# Mutating a nanobody against translation initiation factor IF-1

Our target was the bacterial translation initiation factor IF-1: MSKEDSIEVTGTVVEKFPSGLFSVQLDQERTVLAHLAGKLRRNRIRVLAGDRVTIEMSPYDLTKGRITYRHK

And our binder began as this nanobody: QVQLVESGGGLVQPGGSLRLSCAASGFTFGNGDDNWVRQPPGKGLEWVSGISGPGGKKTYADSVEGRFTIIRDNDKKMVYLQMTSLKTEDTAVYYCARYHTYSPDNSEYHEGQGTQVTVSS

Folding the sequences together gives this model.
Amino acid sequence: MSKEDSIEVTGTVVEKFPSGLFSVQLDQERTVLAHLAGKLRRNRIRVLAGDRVTIEMSPYDLTKGRITYRHK
Amino acid sequence: QVQLVESGGGLVQPGGSLRLSCAASGFTFGNGDDNWVRQPPGKGLEWVSGISGPGGKKTYADSVEGRFTIIRDNDKKMVYLQMTSLKTEDTAVYYCARYHTYSPDNSEYHEGQGTQVTVSS
């Protein structure tokens, strides 16, 4: 079935957990749990609290996401 | 392919204990980060505990520190969550999740289907 059902949203990292997960705030009401895309980690892109990020999410599961880009 | 299967959930009274298990298969165990996350009724996912790296550094959310213990057995490819002094606020579906950057199909994150824990008097 289609793999193009994902959506992209921008958020702000609230907290980095040592075990590879992040809490990311999308708006005033919603935070989601996210992991770092492997390409970012392999390219040594560090993501920290306060960073603005792009998150890839499934429209069928809005509780979690995948960080694909760190904004400047 | 990576597969994670949780077990050990159930109904328990406040103050009680449960031990959750997570069986992993389909990859080389080690070098990754293992997590327990939970979803309380009507809420989003909440990070509970993690064990990271081959050295097994353990971390906990403030709400569970001192009550929960994460355990990883690399030989058996198992991750456990020992829960004690359970509270009604701990009621949730508990998922084990693994983050690993070495997957050849760029699949960095895996979680199981979850196990229900219900703490009720």

Let's look at the site, numbering each chain sequentially rather than by an antibody scheme. The target's strands offered the nonpolar F17, L21, L33 and L36, alongside H35, K64 and R66. Its loops supplied P18, S19, G20, A37, D61 and T63, and a helical stretch added G38, R41 and R42.

At the start, the binder's V37, L45 and W47 covered target F17 and L33, while binder N35 hydrogen-bonded to target S19. Binder D33, E108 and E111 formed salt bridges with target R41, R66 and K64, respectively.

Every structure and outcome here was computed from a modelled interface, and none was measured. Each design was made from the best one so far, which I'll call the parent.

## T59→L

When T59→L was introduced into the binder, predicted binding weakened. The threonine had rested against target P18, and with leucine the binder could not be placed reliably. Perhaps the longer side chain fitted poorly beside that loop.

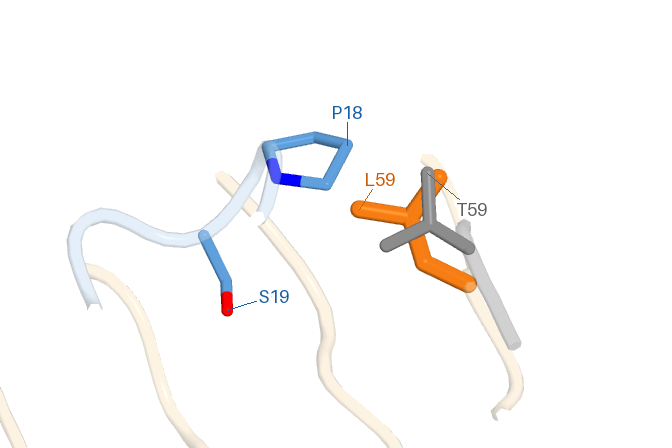
T59→L near target P18 and S19, with the old side chain gray, the new one orange and target residues blue. Throughout, dashed lines are the polar contacts of just the one model drawn; the text follows the consensus of the predictions, so the two can differ.

## N31→D, G53→S and N106→D

Following N31→D, G53→S and N106→D, the modelled complex was about equally stable, so the parent stayed. Binder positions 31 and 53 had no lasting contact before or after. N106 had grazed target R66, and the aspartate only grazed K3 and R66, apparently too lightly for its charge to matter.

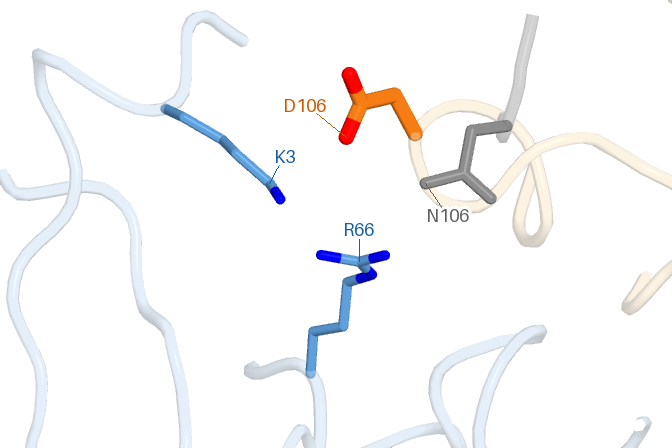
N106→D near target K3 and R66, with the old binder laid onto the new pose.

## K57→A and T101→V

With K57→A and T101→V, predicted affinity fell below the parent's. Binder position 57 stayed clear of the target. V101 still leaned on target R41 but lacked the threonine's backbone hydrogen bond to R42. That loss may have outweighed a new bond from binder S52 to the backbone of target P18.

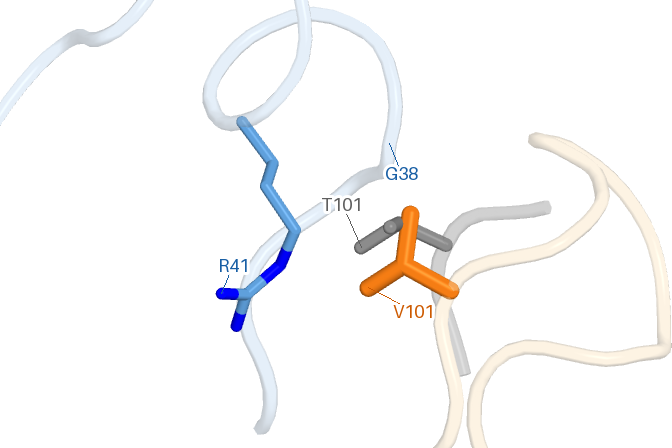
T101→V near target G38 and R41.

## E108→Y

The binder bearing E108→Y was predicted to underperform the parent by a wide margin. Consider what the glutamate had been doing: it lay against target A37 and G38, hydrogen-bonded to the G38 backbone and paired with R66. A bulky, neutral tyrosine cannot make that salt bridge, which may be why no dependable pose emerged.

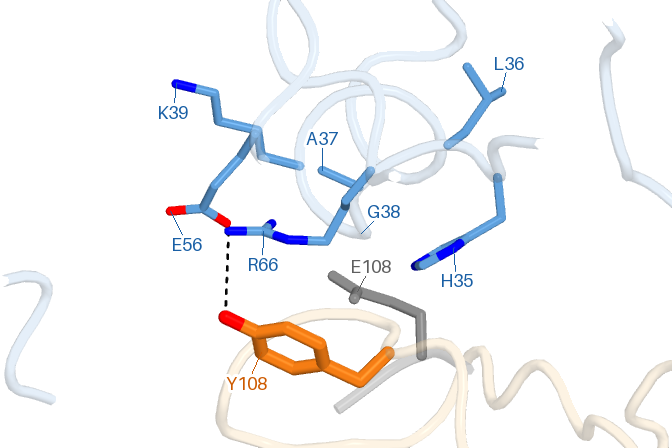
E108→Y among target H35, L36, A37, G38, K39, E56 and R66.

## N106→D and E108→K

The variant with N106→D and E108→K showed sharply reduced binding in the prediction, and its placement was uncertain. Binder N106 had only brushed target R66, whereas E108 had formed a salt bridge with it. Repulsion between lysine and arginine is a plausible reading, though the lysine was never tried alone.

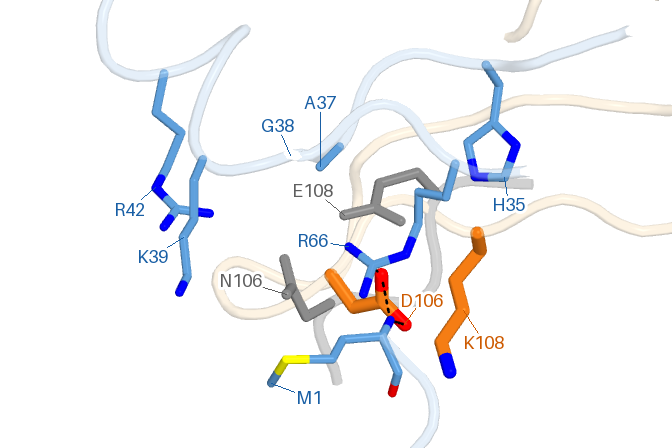
E108→K and N106→D with target M1, H35, A37, G38, K39, R42 and R66.

## S52→R, T101→I and E108→D

For the variant with S52→R, T101→I and E108→D, the computed strength of binding shrank. Binder R52 scarcely reached target P18, and I101 kept target R41 but lost the backbone bond to R42. D108 retained only packing against target G38, suggesting that the charge needs glutamate's reach. Binder N35 also lost its bond to the target S19 backbone.

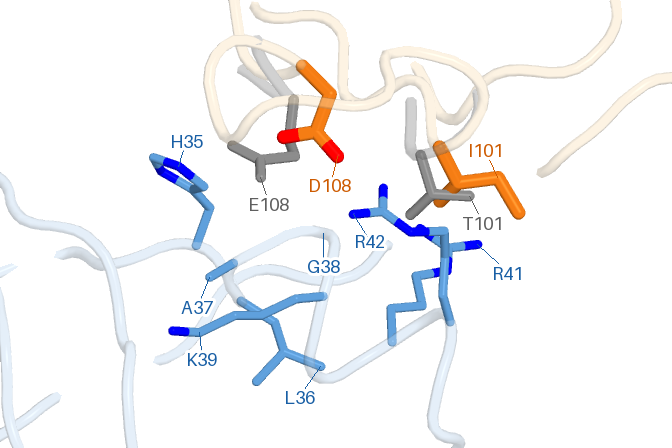
E108→D and T101→I with target H35, L36, A37, G38, K39, R41 and R42.

## N106→G

When N106→G was introduced, predicted binding improved, and this design became the parent. The glycine gave up a faint contact with target R66, but notice what happened around it. Binder Y102 settled against target R42 and binder Y109 against target K64, while target R41 lost its salt bridge with binder D33 and its packing with binder Y99. Glycine's flexibility may have let the loop seat itself better.

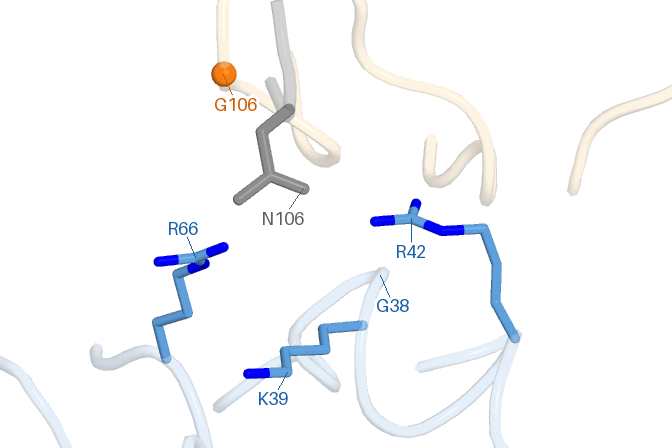
N106→G near target G38, K39, R42 and R66.

## E108→Y, revisited

Following E108→Y on this parent, the modelled complex was far less stable. The glutamate had still held target A37, G38 and R66, and without it the pose again became uncertain. The nearby glycine apparently offered no rescue.

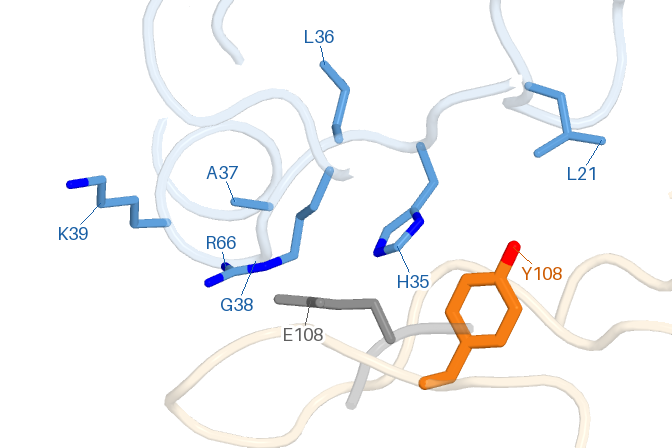
E108→Y among target L21, H35, L36, A37, G38, K39 and R66.

## G55→N, K58→I and Y99→I

With G55→N, K58→I and Y99→I, predicted affinity rose above the parent's, and all three were carried forward. Binder positions 55 and 58 made no persistent contact either way. Y99 had lain against target G20, H35 and L36, bonding to the L36 backbone; isoleucine instead met G20, L21 and H35.

Meanwhile, binder W47 traded its hydrogen bond to target S19 for packing against L33, and binder T101 stopped packing against target R41. A better nonpolar fit could explain the gain, but we can't credit any single mutation.

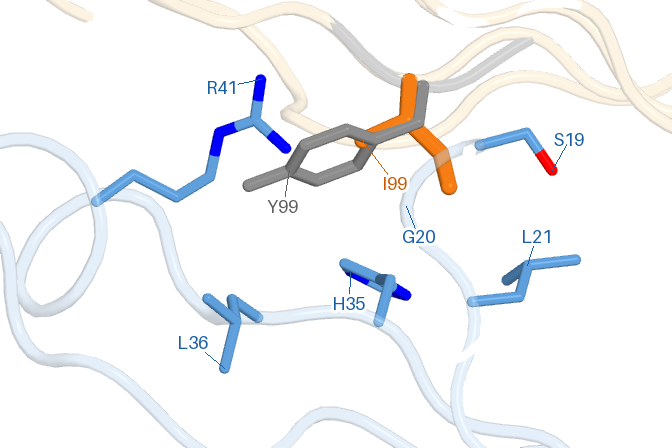
Y99→I among target S19, G20, L21, H35, L36 and R41.

## G50→R, Y102→L and Y109→D

The binder bearing G50→R, Y102→L and Y109→D fell far short of the parent in the prediction, with no trustworthy pose. G50 had skimmed target S19, Y102 had lain against target R42, and Y109 against target H35 and K64. Crowding at the glycine's position or the loss of either ring could have contributed.

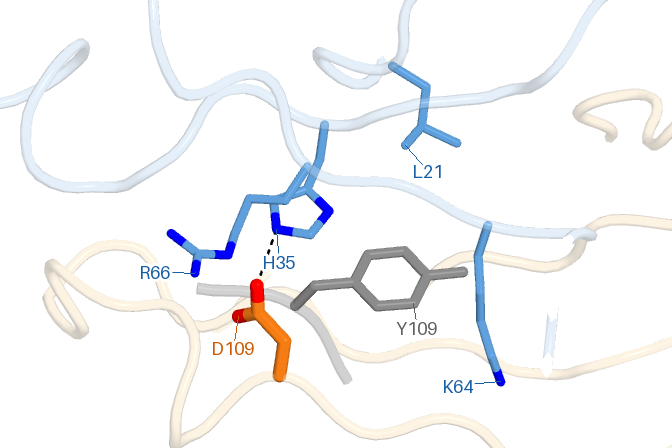
Y109→D near target L21, H35, K64 and R66.

## G30→S

The G30→S variant showed essentially unchanged predicted binding and was not kept. Neither residue engaged the target consistently, so the added hydroxyl presumably had nothing to offer there.

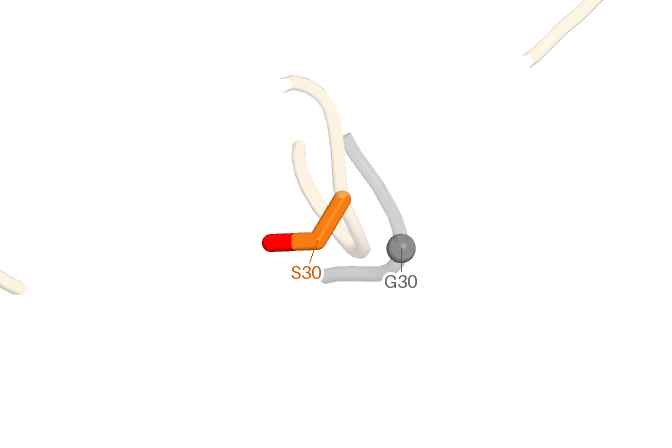
G30→S, with no target residue close enough to draw.

## H100→T and T101→I

For the variant with H100→T and T101→I, the expected strength of binding dropped steeply. In this parent, both original residues made backbone hydrogen bonds with target R41. The variant had no reliable pose, so we can only guess that the new side chains disturbed the loop's shape.

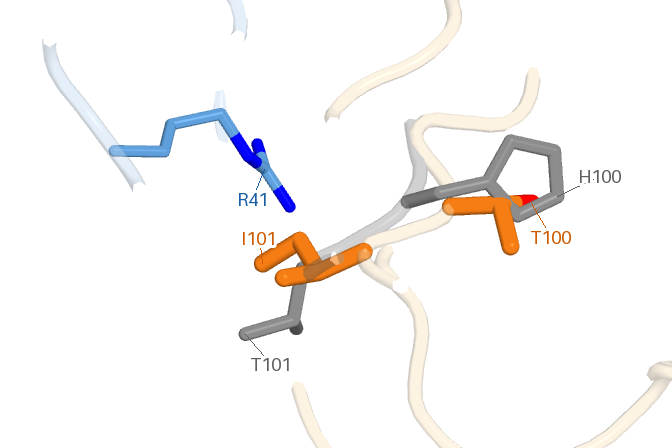
T101→I and H100→T near target R41, with the variant laid onto the parent's pose.

## G50→F and I51→T

When G50→F and I51→T went into the binder, predicted binding weakened greatly, and the docking became uncertain. Both original residues had just touched target S19. A phenyl ring might have crowded that loop, or the threonine might have loosened the nanobody's own packing.

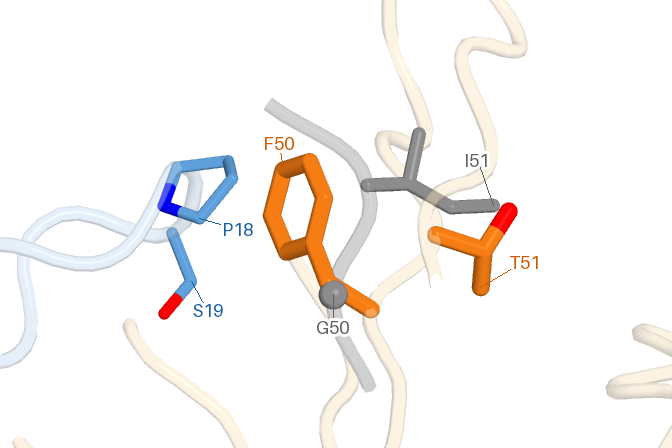
G50→F and I51→T near target P18 and S19.

## D33→S, G50→S and S52→R

Following D33→S, G50→S and S52→R, the computed complex was much less stable, with no well-defined arrangement. All three positions faced one target loop: D33 had pressed against S19, G50 had grazed it, and S52 had grazed both P18 and S19. Even serine may be too large at position 50, but its effect wasn't isolated.

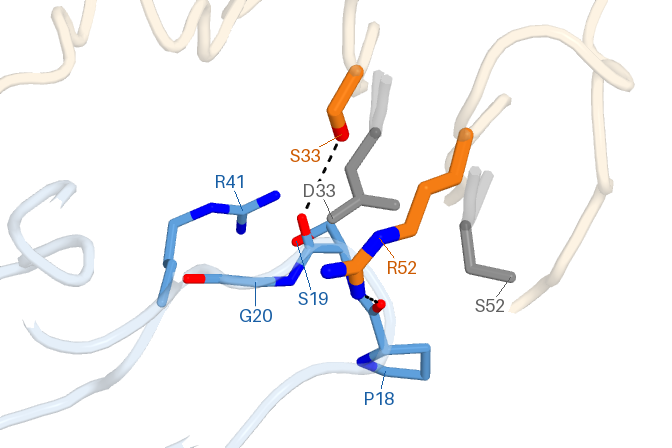
S52→R and D33→S near target P18, S19, G20 and R41.

## S52→H, T59→V and Y109→N

With S52→H, T59→V and Y109→N, predicted affinity sank far below the parent's. Binder S52 and T59 had bordered target P18, while Y109 had covered target H35 and K64. Two patches were thus altered at once, and without a credible pose we can't say which mattered more.

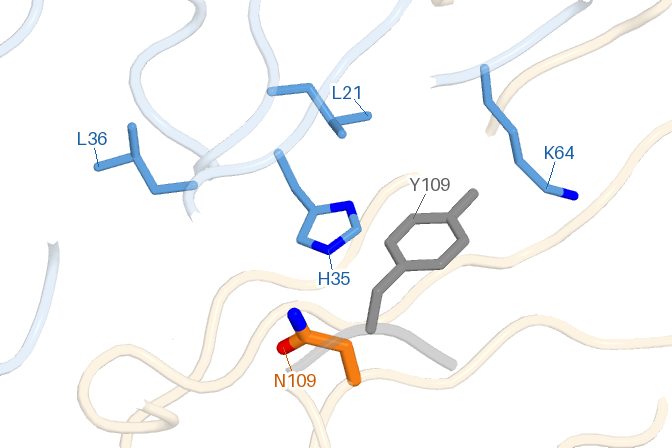
Y109→N near target L21, H35, L36 and K64, with the variant laid onto the parent's pose.

## N35→Q

The binder bearing N35→Q was predicted to underperform the parent. Glutamine kept the packing against target S19 and L21 and a hydrogen bond to S19, but missed that serine's backbone. Binder W47 also regained its bond to target S19 and left L33. The extra methylene probably put the amide out of register.

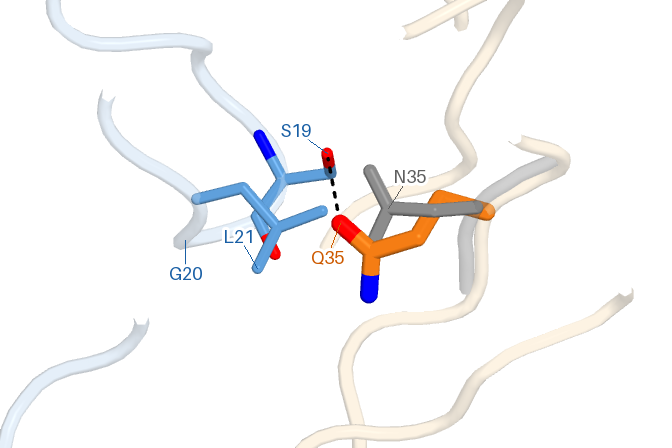
N35→Q near target S19, G20 and L21.

## Y109→H

The Y109→H variant showed greatly reduced binding in the model. Histidine still met target H35 but no longer K64, and a restored bond between binder W47 and target S19 did not compensate. Here we have a single mutation, and it suggests that tyrosine's larger ring was needed to span this surface.

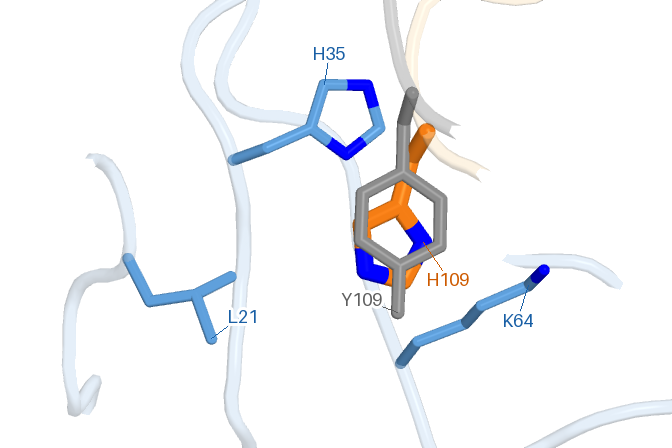
Y109→H near target L21, H35 and K64.

## G32→P and P54→D

For the variant with G32→P and P54→D, the predicted strength of binding grew, and it became the parent. Neither position held a steady target contact before or after, so the contacts don't explain this. Altered loop stiffness or a general attraction to the basic site are only possibilities.

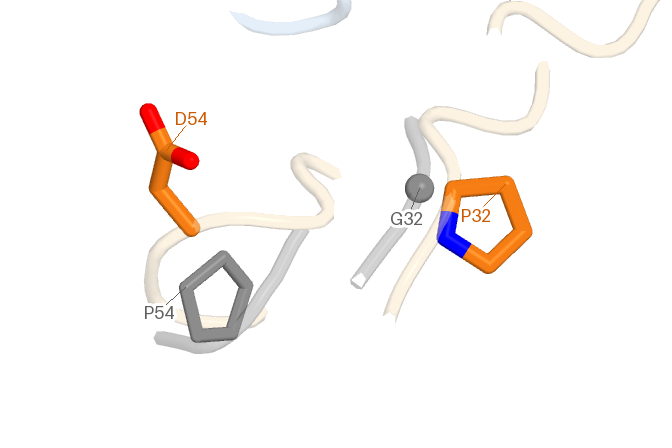
P54→D and G32→P, with no target residue close enough to draw.

## S52→D, T101→V and G106→S

When S52→D, T101→V and G106→S were introduced, predicted binding weakened. Light touches became packing for binder D52 on target P18 and binder V101 on target R41, and binder W47 bonded to target S19 again. Faint contacts with target R42 and R66 disappeared. That hardly explains the decline, though losing the glycine's flexibility may have contributed.

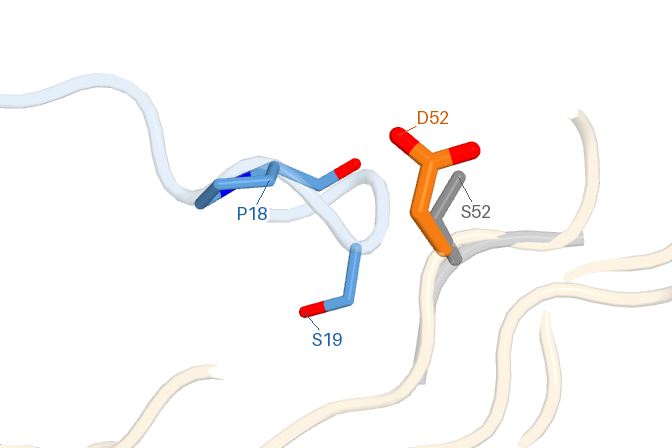
S52→D near target P18 and S19.

## The design with G32→P, P54→D, G55→N, K58→I, Y99→I and N106→G

These six mutations gave the best design overall, with a confidently modelled interface and far better predicted binding than the start.

Here is its sequence: QVQLVESGGGLVQPGGSLRLSCAASGFTFGNPDDNWVRQPPGKGLEWVSGISGDNGKITYADSVEGRFTIIRDNDKKMVYLQMTSLKTEDTAVYYCARIHTYSPDGSEYHEGQGTQVTVSS

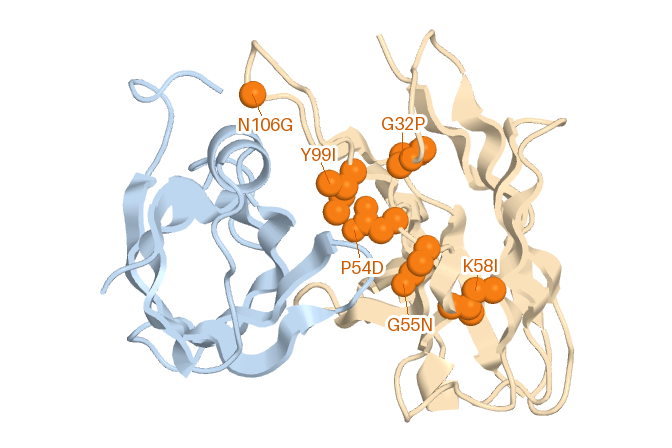
The whole final complex, with the target pale blue, the binder pale orange and side chains that differ from the start as orange spheres.

So what did this target want? The predictions favored a binder with glutamate at 108, long enough to reach target R66 and the G38 backbone; tyrosine at 109, spanning target L21, H35 and K64; and asparagine at 35, sized to bond with target S19 and its backbone. Around these, the binder's hydrophobic V37, L45, W47 and I99 covered target F17, L21 and L33, while its acidic D33 and E111 paired with target R41 and K64 in the final model.

They also favored glycine at binder position 106 and threonine at 59. Designs replacing binder G50 or T101 always fared worse, though always with other mutations present. Above all, the predictions argued against removing the negative charge at 108, shrinking the ring at 109 or lengthening the amide at 35.